Mutating a minibinder against a C-type lysozyme inhibitor domain

The target is a C-type lysozyme inhibitor domain-containing protein from Phyllobacteriaceae.

Target sequence: MTVVASATTVAIKLPGKEKPQTTKATYTCPGRKMTVTYINTSANQFAVLDLGKTTVVTVSVISGSGARYVGQQYEWWTKGKEATFTDLMQNPQKPVTCTEAK

Starting binder sequence: GVLLRVDGKDVQIAIEDNTFIVKFIYADSPKMLKRFSSFRENLLAMFRPKSPEQEALAERLRNPKTAREFIRVAKDVLRIIFGGEVEESDD

Nothing here was measured: every structure and every effect on binding comes from a computational prediction.

1. R48E weakens predicted binding. Binder R48 sits in a loop near target R68, so reversing its charge might be expected to turn repulsion into attraction. Instead the mutant has no reliable placement on the target, a result the contacts do not explain.

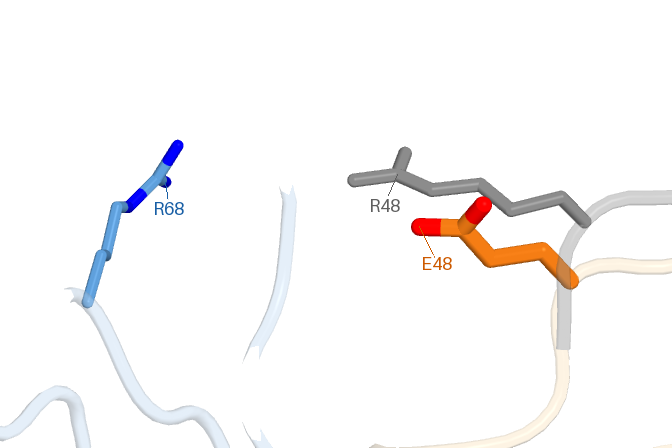
R48E beside target R68, with the old side chain gray, the new one orange and target residues blue. In every panel, a dashed line is a polar contact in that particular model; the text goes by what most predictions agree on, which may be fewer bonds.

2. With I25Y, predicted binding is essentially unchanged. I25, on the binder's third strand, only grazes target A5, S6 and A7. The larger tyrosine rests against A7, while binder V6 loses touch with target Q72. The starting design remains the incumbent.

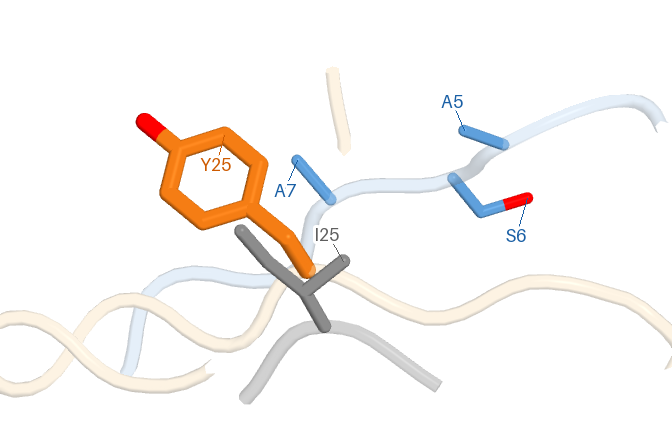
I25Y with target A5, S6 and A7.

3. N42H gives weaker predicted binding. In the binder's first helix, N42 lies against target G71 and Q72 and shares a backbone hydrogen bond with Q72. The histidine mutant docks ambiguously; perhaps a rigid ring fits poorly so close to the target's main chain.

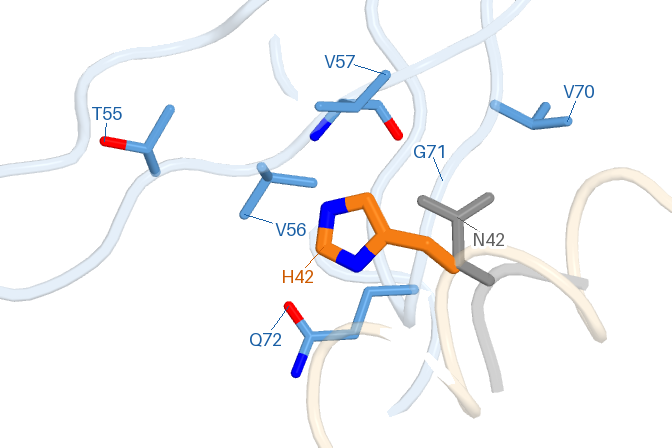
N42H near target V57, V70, G71 and Q72.

4. V6N, N18Y, Y26P and V73A together weaken predicted binding, leaving no trustworthy pose. In the incumbent, V6 touches target Q72, N18 bonds to the backbone of target L14, G16 and E18, and V73 makes no lasting contact. Y26 pairs its backbone with target S6, so proline, which lacks an amide hydrogen, is one suspect.

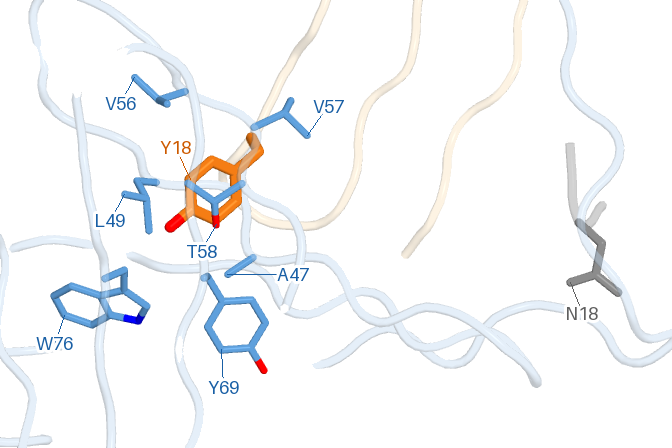
N18Y, laid onto the incumbent's pose, with target V57, Y69 and W76.

5. For N18E, N42S, M46L and D90E, predicted binding is weaker and the complex is poorly defined. All four positions had contacts: N18 with the target loop around G16, N42 with target Q72, M46 with target V59 and D90 with target T8. Changes in side-chain reach could disturb any of them.

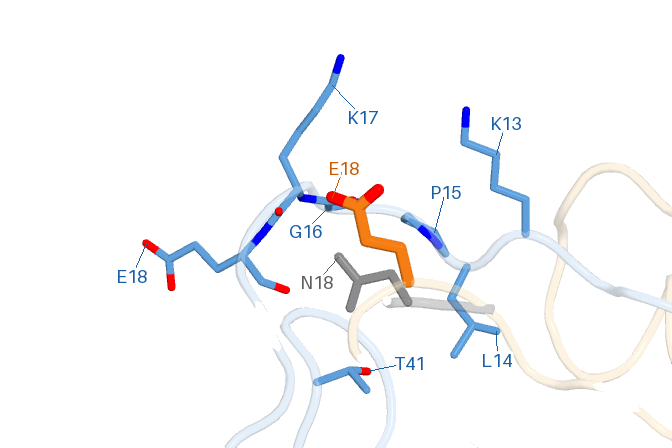
N18E, laid onto the incumbent's pose, with target K13 through E18.

6. Combining V2A, I21Q, V22N and E85Y also weakens predicted binding, with no dependable docking. V2 covered target I39, V22 and E85 made backbone bonds to target V10 and K13, and I21 was peripheral. Replacing two β-branched residues with polar ones may destabilize the binder's third strand.

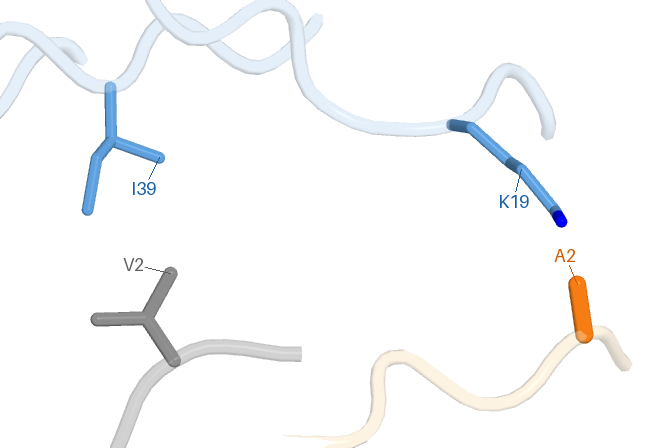
V2A, laid onto the incumbent's pose, with target K19 and I39.

7. The mutant carrying K23R, F24L, Y26K and E87M is predicted to bind more weakly, and its position is uncertain. K23 only brushed the target, and E87 paired with target A11. F24 and Y26 laid their rings on target V10 and S6, so losing both aromatics is a plausible, though unisolated, cause.

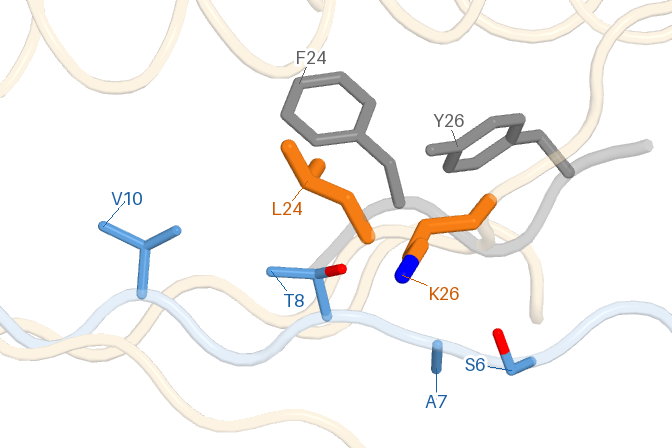
Y26K and F24L with target S6, A7, T8 and V10.

8. D17E, F24N, A27V and E41V yield weaker predicted binding and no settled complex. D17, A27 and E41 were at the fringe of the interface. F24 both paired with target T8 and covered target V10, a nonpolar contact that a small amide is unlikely to replace. The starting design still stands.

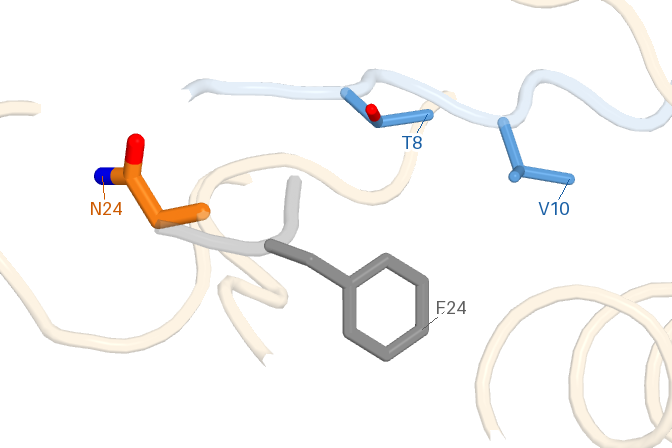
F24N, laid onto the incumbent's pose, with target T8 and V10.

9. With V6N, N18D, E41L and N42Q, predicted binding is much stronger. D18 keeps the backbone bond to target L14 and adds a salt bridge to target K13. L41 settles on target M89, which glutamate only skimmed. Q42, a methylene longer than asparagine, hydrogen-bonds to the backbone of target V70 and Q72. N6 gives up its contact with Q72, but binder S38 now bonds to that residue, and binder F20 reaches target V59. The credit cannot be divided, and all four mutations pass into the new incumbent.

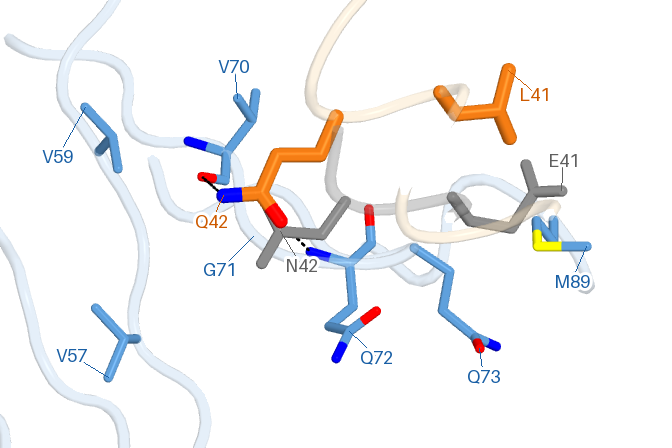
N42Q and E41L with target V70, G71, Q72 and M89.

10. F82L strengthens predicted binding. From the binder's third helix, F82 reached target I12, L14, N44, F46 and V59. Leucine keeps the hydrophobic contacts with I12, L14 and F46 but lets go of the other two, and binder V86 slips off target I12. Since contacts are lost, the gain may reflect an easier fit for the smaller side chain. L82 is carried forward.

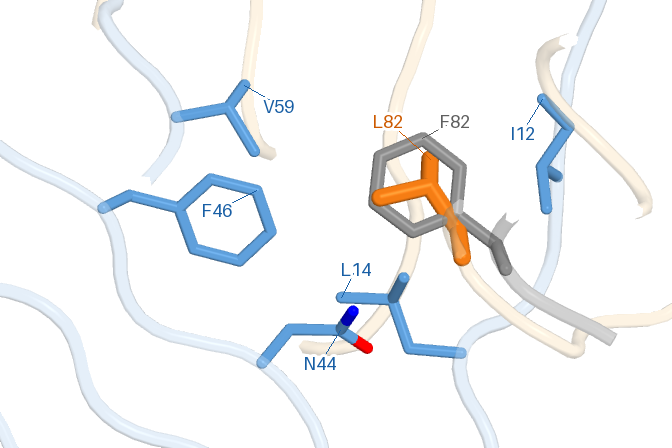
F82L among target I12, L14, N44, F46 and V59.

11. E87P makes predicted binding far weaker. The backbone of E87, in the binder's tail, was hydrogen-bonded to target A11. Proline cannot donate such a bond and makes no stable contact, which probably unzips this pairing. Farther away, binder Y26 loses target A7 and T8, and binder S38 loses its bond to target Q72.

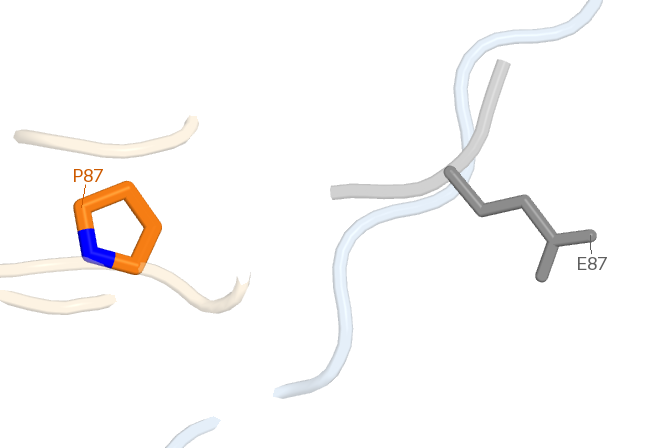
E87P, with the old binder laid onto the new pose and no target residue near enough to draw.

12. After F20L, Q42A, L82F and S89D, predicted binding is much weaker. L20 still pairs with target I12 but trades target F46 and V59 for L14. A42 touches only target G71, having no amide to bond with V70 and Q72. F82 reverses the previous gain, while D89 preserves the backbone bond to target T9. The first three could each contribute.

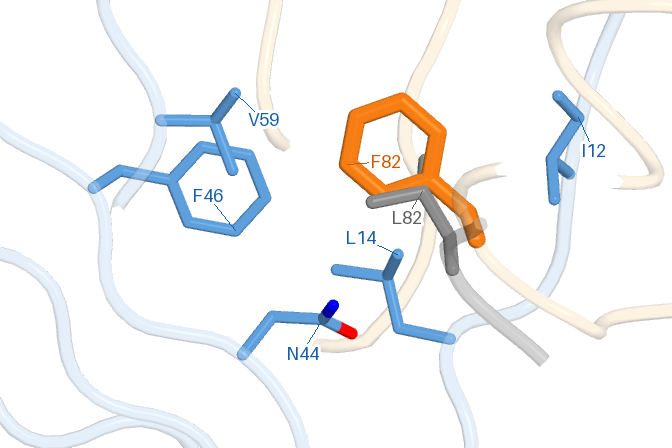
L82F among target I12, L14, N44, F46 and V59.

13. D17G, K23R, E87L and S89T produce stronger predicted binding. G17 and R23 remain marginal to the interface. L87 keeps the backbone bond to target A11 and adds side-chain contact with target A11 and K13. T89 still bonds to target T9 and now nestles against it. In the tail, V86 also regains target I12 and D91 engages target T8 and T9, although binder Y26 and L78 lose some contacts. A snugger tail is the likely explanation, with no single mutation isolated. This mutant becomes the incumbent.

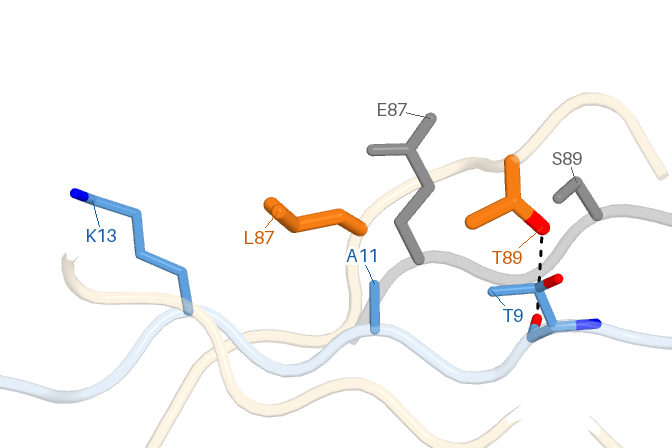
E87L and S89T with target T9, A11 and K13.

14. I25L, Q42E, A45L and L78N sharply weaken predicted binding. L25 picks up target A7, and L45 touches target V70 as alanine did. E42 keeps the bond to target Q72 but loses the one to V70, plausibly because a carboxylate cannot donate to a backbone carbonyl. N78 puts a polar group near hydrophobic target I12, which may add to the cost.

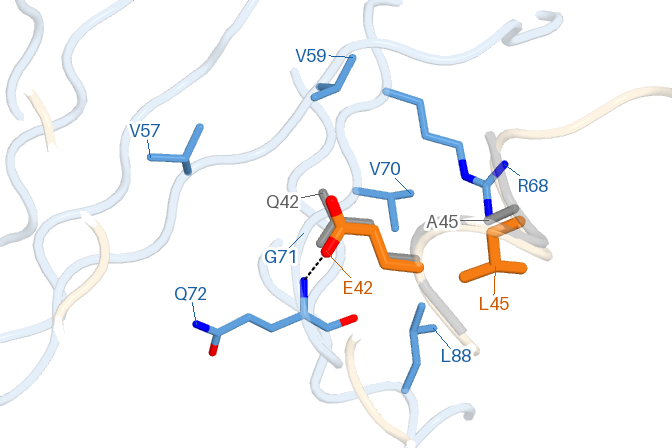
Q42E and A45L with target R68, V70, G71 and Q72.

15. With Y26S, S38Y, Q42W and K75L, predicted binding is far weaker. S26 keeps only its backbone bond to target S6, while L75 touches target V10 as lysine did. Y38 reaches target M89 and W42 reaches target V59, but both positions lose their bonds to target Q72. Binder F20 and F24 also come off target V59 and V10, suggesting that the bulky rings shift the interface.

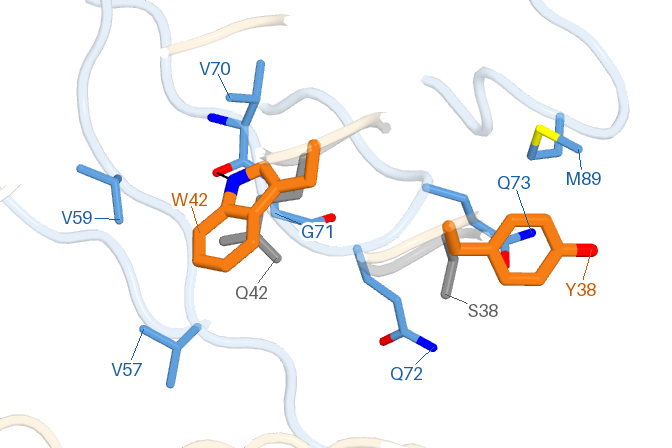
Q42W and S38Y with target V59, V70, Q72, Q73 and M89.

16. D7S, D18K, R23Q and Q42R leave predicted binding much weaker, without a credible pose. D7 lay against target V56, and R23 hardly made contact. Lysine at 18 would face target K13 with a like charge in place of the salt bridge, and arginine may be too long for the bonds Q42 made. Either could matter.

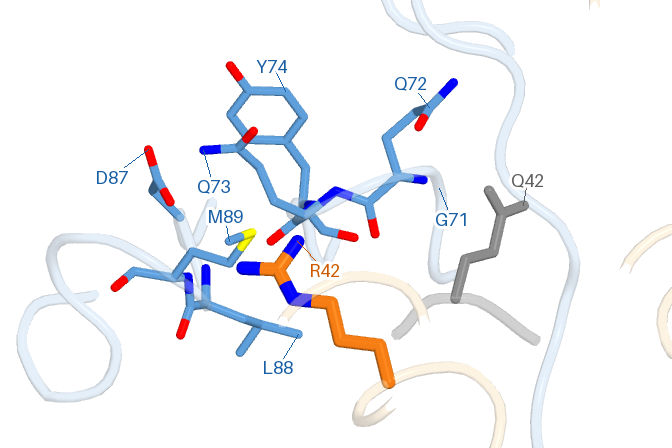
Q42R, laid onto the incumbent's pose, with target G71, Q72, Q73 and M89.

17. For D7I, S38T, G84D and D91L, predicted binding is again far weaker and the docking unresolved. D7 touched target V56, and G84 only skirted the target near K13. Leucine cannot make the side-chain hydrogen bonds available to D91 at target T9, and threonine might crowd target Q72 where S38 bonded, but neither is tested alone.

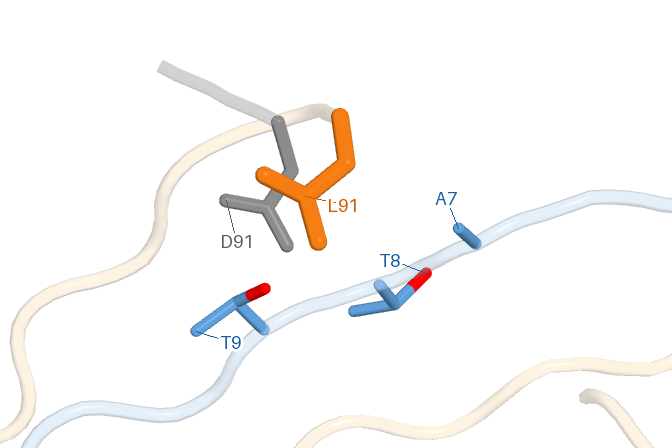
D91L with target A7, T8 and T9.

The best design is mutant 13, which carries V6N, D17G, N18D, K23R, E41L, N42Q, F82L, E87L and S89T. Its modelled interface is well defined, and its predicted binding is much stronger than that of the starting design.

Final binder sequence: GVLLRNDGKDVQIAIEGDTFIVRFIYADSPKMLKRFSSFRLQLLAMFRPKSPEQEALAERLRNPKTAREFIRVAKDVLRIILGGEVLETDD

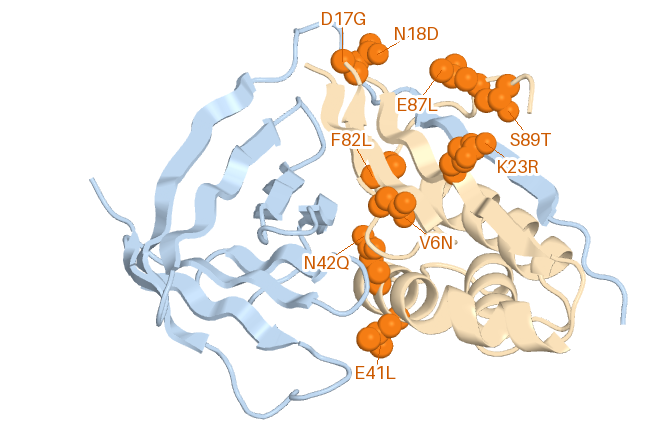
The final complex, with the target pale blue, the binder pale orange and side chains that differ from the start as orange spheres.

The predictions favor a binder that pairs with both edges of the target strand running from S6 to K13. Binder F20, V22, F24 and Y26 take one edge, and E85 and L87 in the tail take the other. The preferred side chains are aromatic at 20, 24 and 26, leucine at 87, and polar at 89 and 91, where threonine and aspartate bond to target T9. The hydrophobic patch around target I12, L14 and F46 prefers leucine to phenylalanine at binder position 82.

Around these, the favored design has aspartate at binder 18 for target K13, leucine at 41 for target M89, a small serine at 38 for target Q72, and glutamine at 42 for the backbone of target V70 and Q72. Most of these preferences come from combined mutations and are tentative. Single mutants argue against proline at 87, histidine at 42 and glutamate at 48. The combinations further suggest avoiding a positive charge at 18, bulk at 38, replacements for Q42, and the loss of the aromatic rings along the paired strand.